User: What is the target, and where does the binder sit on it?

Advisor: It is an HPr domain-containing protein from Enterovibrio, possibly just one domain of it. The site spans a strand near the N-terminus, its flanking loops and a helix near the C-terminus. Every structure here, and every gain, loss or tie, is a computed estimate rather than a measurement.

User: The target sequence is: MEEHVKAKVWLTGGFDLHVRPAARLARLMQGYDARVELAETVDGPWVCATRQAALVRLKLRSDYPVYIRASGQDKIAAMSVIVDCLEGVDCQQRENR

The starting binder, a nanobody, is: QVQLQESGGGLVQPGGSLRLSCAASGFTISSNGMGWFRQAPGKEREFVAASIWSYGITNYADSVKGRFTISTDNAKNTVYLQMNSLNSGDTAVYYCAASKSPRIFVEYSGYYNYWGQGTQVTVSS

Predicted complex (target, then binder):
Amino acid sequence: MEEHVKAKVWLTGGFDLHVRPAARLARLMQGYDARVELAETVDGPWVCATRQAALVRLKLRSDYPVYIRASGQDKIAAMSVIVDCLEGVDCQQRENR
Amino acid sequence: QVQLQESGGGLVQPGGSLRLSCAASGFTISSNGMGWFRQAPGKEREFVAASIWSYGITNYADSVKGRFTISTDNAKNTVYLQMNSLNSGDTAVYYCAASKSPRIFVEYSGYYNYWGQGTQVTVSS
């Protein structure tokens, strides 16, 4: 019943979603009326993008895709933001430079 | 500005082949991700193939693996989709799309802001 937009993304060049990038991502996602979740496999387990501690436990590796899904009023905008953020480890630092 | 122009569509018999072209301007395809999507009447636009050439990564929808091949001619800044062993399920308008990021490609069509106008492929006996 719940409509999701879904993505399978490759994080080429390596990506490490540790404490500070995870906190920034969680904060950004809280600004959207959407539920955004990430997983290491198509079957989950799914981790809510607003939960820093859960994000840190994900083992995102450059040689495997990450699965993302979003639902809610802002699902399209939220999907675009999370993909952009994953490209840049520090989205605000990139914008300020 | 990014501009994408598809060509090469047409009518083909089952089991036949076509090669689609997507000429790009406003960016270099070798530094970005390129994707092909298709849309059959009454259906949502679906992912077909994508590549990030600078990292040597390609991905295909399960329904086209082994039959379709994405490739490039960097001198012409053009991406191709070679389609072999075509069947009626491949009938659709085929669209070329450009990734916003050289490090990420996304199979979700709603992510892309740059699309070509599409080229019709029809498979019928």

Numbering runs sequentially along each chain, with no antibody scheme. Trial 1 is the mutation Y108N in the binder's CDR3, where tyrosine rests against the target's V5, A7 and M79. What happens?

Advisor: It comes out behind the start in the prediction, and the model cannot place it reliably. Small, polar asparagine probably covers those three nonpolar side chains poorly.

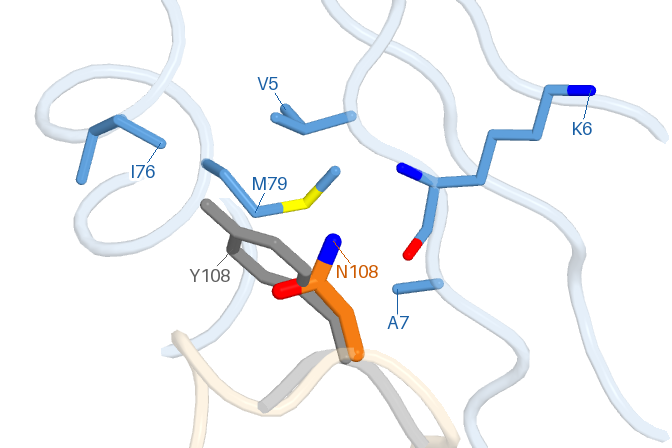
Y108N overlaid on the earlier pose near target V5, A7 and M79, with the old side chain gray, the new one orange and target residues blue. In every panel, a dashed line is a polar contact in that particular model; the discussion ignores those that don't recur across predictions.

User: Trial 2 is F105D, also in CDR3. The phenylalanine lies against the target's W10.

Advisor: By the model, this is less likely to bind than the start, and its placement is uncertain. Aspartate offers a charge where an aromatic ring met tryptophan, likely a poor exchange.

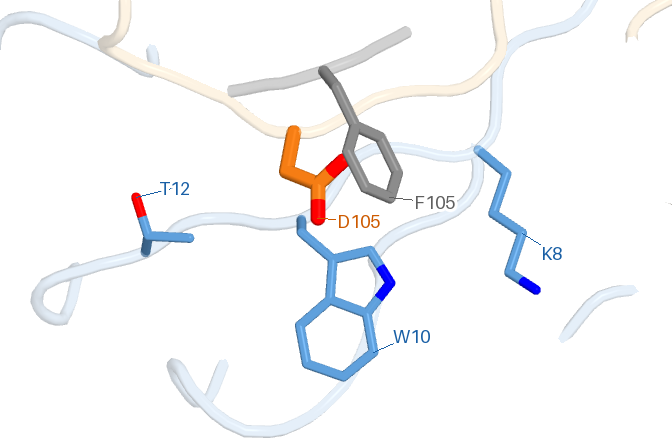
F105D overlaid on the earlier pose, with target K8, W10 and T12.

User: What about K100H in trial 3? That CDR3 lysine only grazes the target's S80.

Advisor: The prediction puts it behind the start, with no dependable pose. So faint a contact doesn't explain the loss.

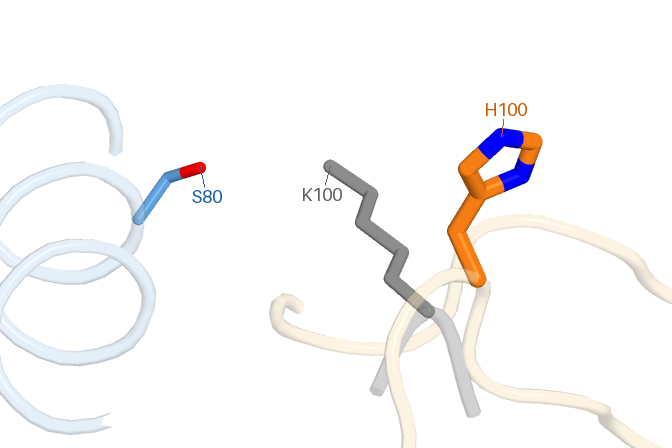
K100H overlaid on the earlier pose, beside target S80.

User: Trial 4 puts serine in place of the ring against the target's W10: F105S.

Advisor: It too comes out behind in the prediction, without a clear binding position. Serine is uncharged, so losing the ring may matter apart from any charge.

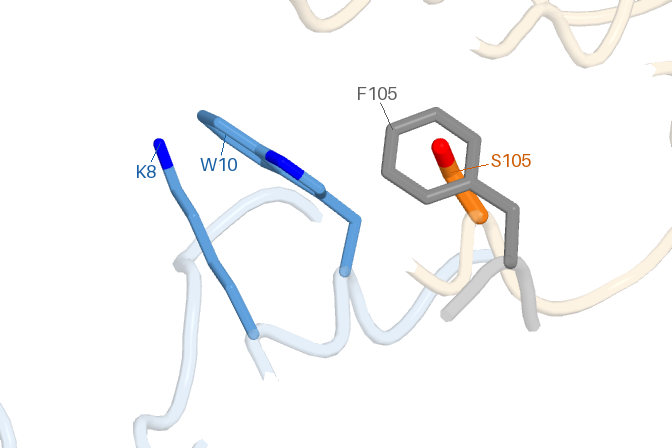
F105S with target K8 and W10.

User: In trial 5, I104R replaces a CDR3 isoleucine that contacts the target's V9, L11 and E87.

Advisor: The model rates it less likely to bind than the start and settles on no firm pose. Arginine could in principle pair with E87, but its long, charged side chain probably fits badly beside valine and leucine.

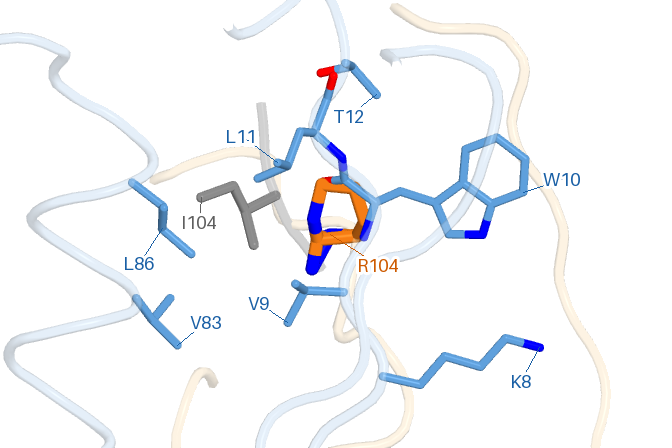
I104R overlaid on the earlier pose, with target V9, L11 and V83.

User: Trial 6 is Y108W, at the tyrosine on the target's V5, A7 and M79. How does it fare?

Advisor: It comes out ahead in the prediction and becomes the current lead. Tryptophan keeps all three contacts and adds the target's I76 and S80, while the binder's S101 stops packing against E87. The larger ring system seems to fill more of the mostly nonpolar surface between strand and helix.

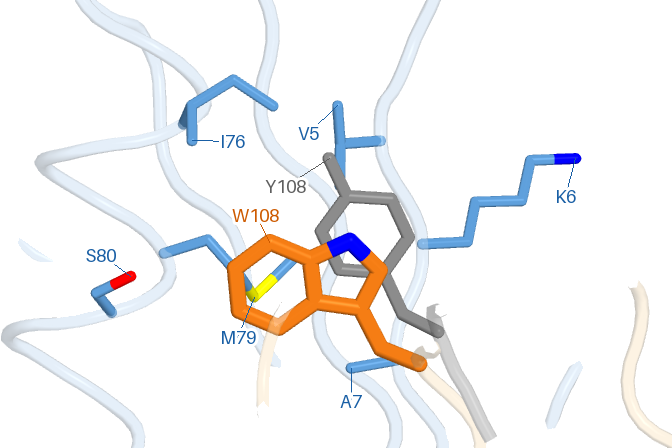
Y108W with target V5, A7, I76, M79 and S80.

User: Trial 7 makes F105P in that lead, where F105 forms a backbone-to-backbone hydrogen bond with the target's W10.

Advisor: This is far less likely to bind, by the model, and no trustworthy pose emerges. Proline lacks an amide hydrogen and restricts the backbone, so it plausibly disrupts pairing with the target's chain as well as removing the aromatic ring.

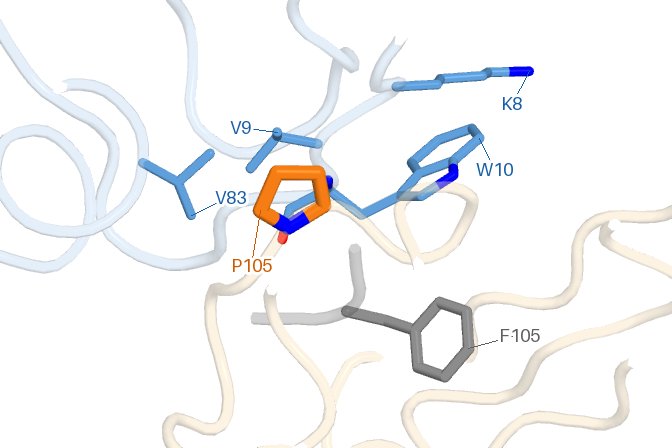
F105P overlaid on the earlier pose, with target K8, V9 and W10.

User: And I104L, trial 8? The isoleucine still touches the target's V9, L11 and E87.

Advisor: It falls behind the current lead in the prediction. Leucine touches the same three residues and the binder's S101 regains E87, but the binder's R103 loses hydrogen bonds to the backbone of the target's T12 and G14. Isoleucine branches closer to the backbone and favors extended conformations, which may hold its neighbor in place.

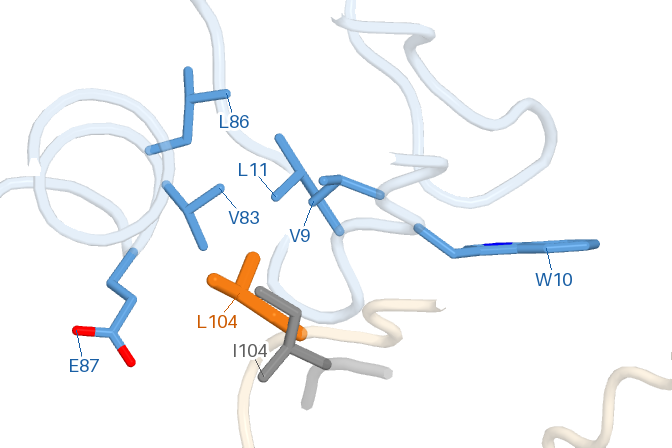
I104L with target V9, L11 and E87.

User: Trial 9 tries I104H against those same three target residues.

Advisor: The prediction leaves it far behind the current lead, its pose unresolved. A flat, polar ring probably suits this spot poorly. Together with arginine and leucine, it suggests that both nonpolar character and shape matter.

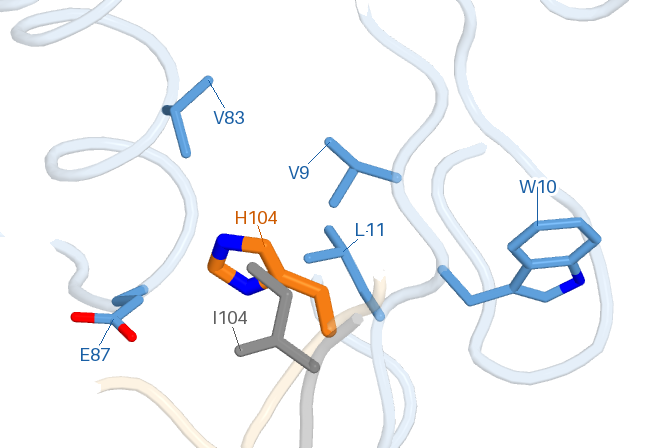
I104H with target V9, L11, V83 and E87.

User: Trial 10 is Y111E. This CDR3 tyrosine leans on the target's V83 and hydrogen-bonds to E87.

Advisor: By the model, it is much less likely to bind than the current lead, and it cannot be positioned with confidence. Glutamate gives up the ring on V83 and would bring a negative charge near E87, either of which could hurt.

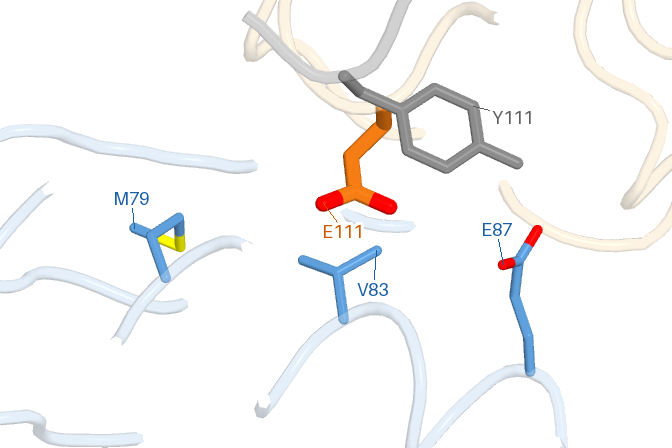
Y111E overlaid on the earlier pose, with target M79, V83 and E87.

User: Trial 11 is E107D in CDR3. The glutamate packs against the target's K8, pairs with its backbone and hydrogen-bonds to W10.

Advisor: This one is more likely to bind, by the model, so the current lead now carries Y108W and E107D. Aspartate keeps the packing and backbone pairing with K8, loses the bond to W10 and gains another hydrogen bond to K8's backbone. The shorter side chain may hold its carboxylate at a better distance for the strand's edge.

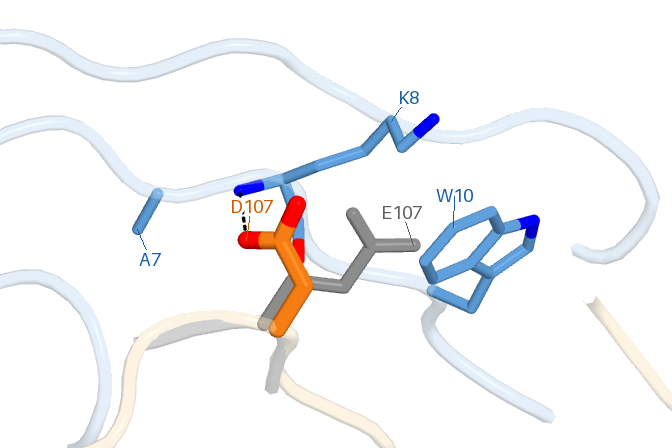
E107D with target A7, K8 and W10.

User: What does W108N do in trial 12? The tryptophan covers the target's V5, A7, I76, M79 and S80.

Advisor: It comes out far behind the current lead in the prediction, with no reliable pose. As in trial 1, asparagine seems too small and polar for this patch.

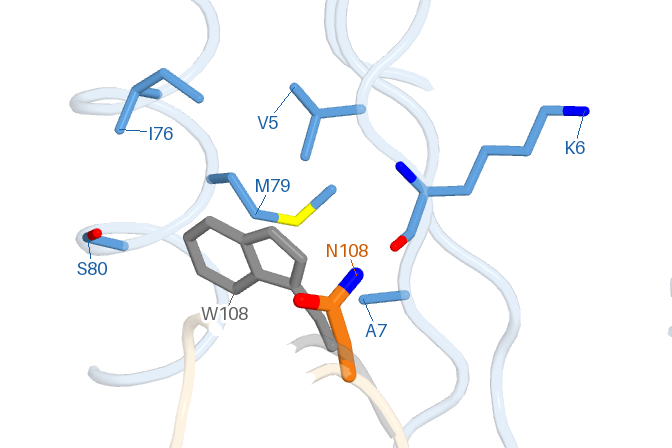
W108N overlaid on the earlier pose, with target V5, A7, I76 and M79.

User: Trial 13, Y111F, removes the hydroxyl from the tyrosine, whose contact in this lead is the target's V83.

Advisor: The model finds it far less likely to bind. Phenylalanine still rests on V83, so the contacts don't account for the drop. The hydroxyl may matter, since it is the only chemical difference and tyrosine bonded to E87 in the previous lead, but that bond is absent from this one.

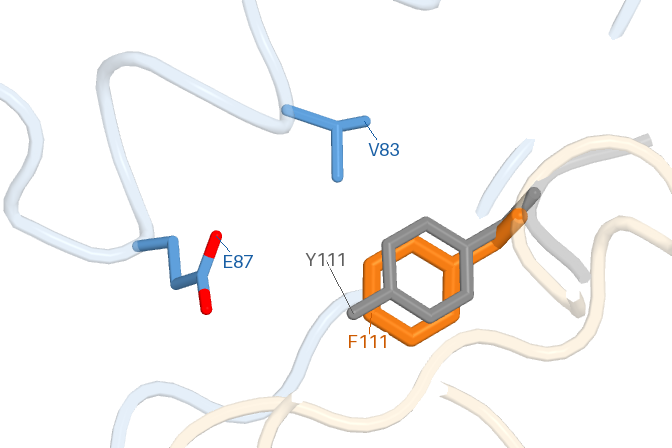
Y111F with target V83 and E87.

User: Trial 14 is F105H. Here the phenylalanine both packs against the target's W10 and pairs with its backbone.

Advisor: In the prediction it comes out behind the current lead. Histidine preserves both interactions, and the binder's D107 now touches W10 too, so no lost contact explains it. Perhaps a smaller, more polar ring is a poorer partner for tryptophan.

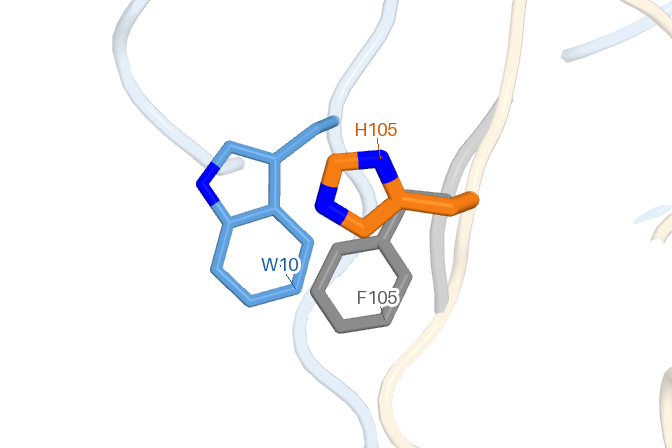
F105H with target W10.

User: Trial 15 is W108D, at the tryptophan spanning the target's V5, A7, I76, M79 and S80.

Advisor: It is far less likely to bind than the current lead, by the model, which finds no convincing placement. Aspartate would leave much of the patch uncovered and set a charge against nonpolar groups.

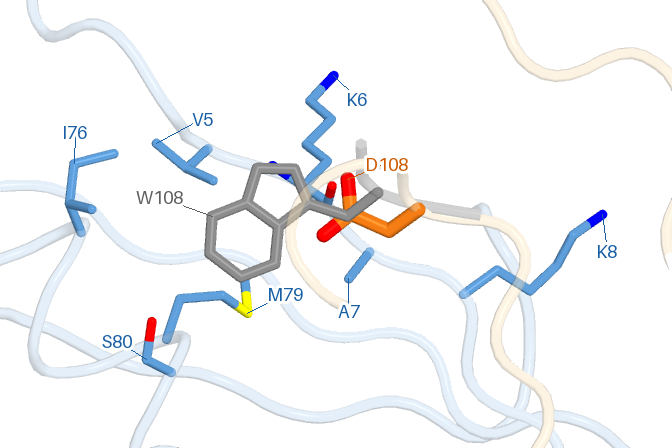
W108D overlaid on the earlier pose, with target V5, A7, I76 and M79.

User: And W108S, facing the same five residues, in trial 16?

Advisor: It lands far behind the current lead in the prediction, again with an uncertain pose. Asparagine, aspartate and serine all lose here, which points to missing nonpolar bulk as the shared cause.

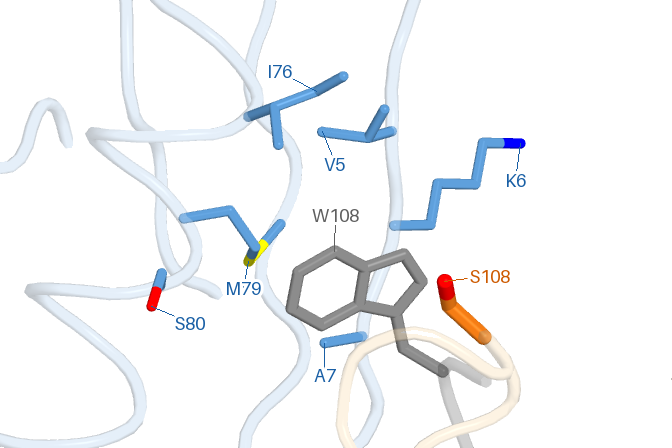
W108S with target V5, A7, I76, M79 and S80.

User: Trial 17 is I57S in CDR2, where the isoleucine just brushes the target's T12.

Advisor: It comes out far ahead in the prediction and becomes the current lead. The pose shifts, and S57 contacts the target's W10, as do the binder's I52 and Y55. The binder's N59 leaves W10 and hydrogen-bonds to K8, while Y55 loses its packing on T12 and R103 its backbone bond there. The smaller side chain may make room for CDR2 to gather around W10, so the gain could reflect the whole rearrangement.

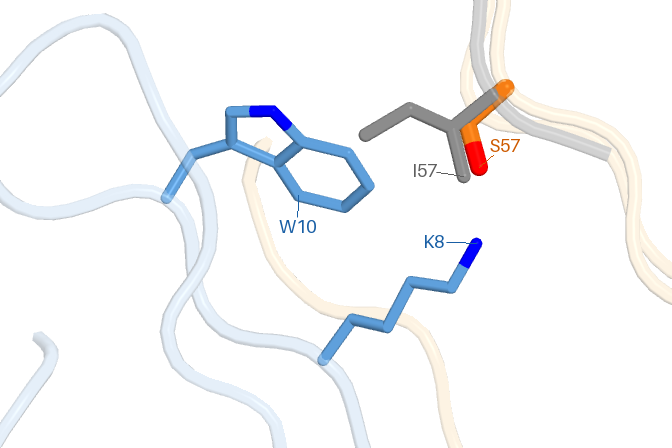
I57S with target K8 and W10, the old binder overlaid on the new pose.

User: Which design is best overall?

Advisor: The one carrying I57S, E107D and Y108W. It has a confidently modelled interface and is predicted to be far more likely to bind than the start.

Its sequence is: QVQLQESGGGLVQPGGSLRLSCAASGFTISSNGMGWFRQAPGKEREFVAASIWSYGSTNYADSVKGRFTISTDNAKNTVYLQMNSLNSGDTAVYYCAASKSPRIFVDWSGYYNYWGQGTQVTVSS

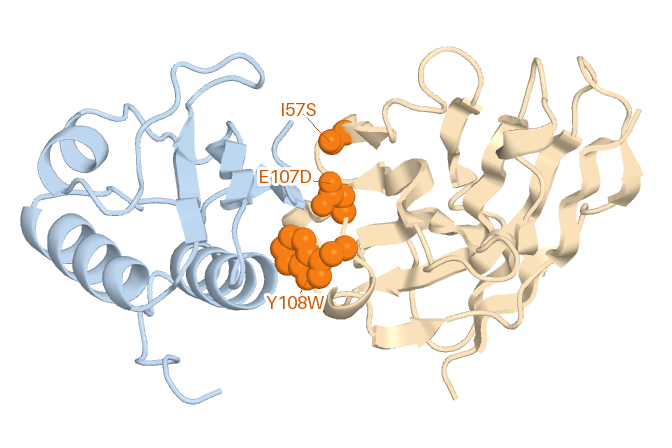
The final complex, with the target pale blue, the binder pale orange and side chains that differ from the start as orange spheres.

User: What does this target want from a binder?

Advisor: The predictions favor a CDR3 that runs alongside the target's strand. In the final pose, the binder's R103, F105 and D107 pair backbone to backbone with the target's W10, K8 and K6, two residues along from their earlier partners. The CDR3 mutations were all assessed before that shift, so their lessons may not transfer exactly.

On the binder, the model prefers tryptophan at 108, over the target's V5, A7, I76 and M79; isoleucine at 104, against V9, V83 and E87; and tyrosine, hydroxyl included, at 111 on V83. It favors phenylalanine at 105, now on A7 and K8, and the shorter acid at 107. In CDR2, it favors a small serine at 57, joining I52 and Y55 around the target's W10.

The predictions argue against small polar residues at 108, polar or charged ones at 104 and 105, proline in the paired stretch, and histidine for K100. Even the conservative I104L and Y111F are disfavored.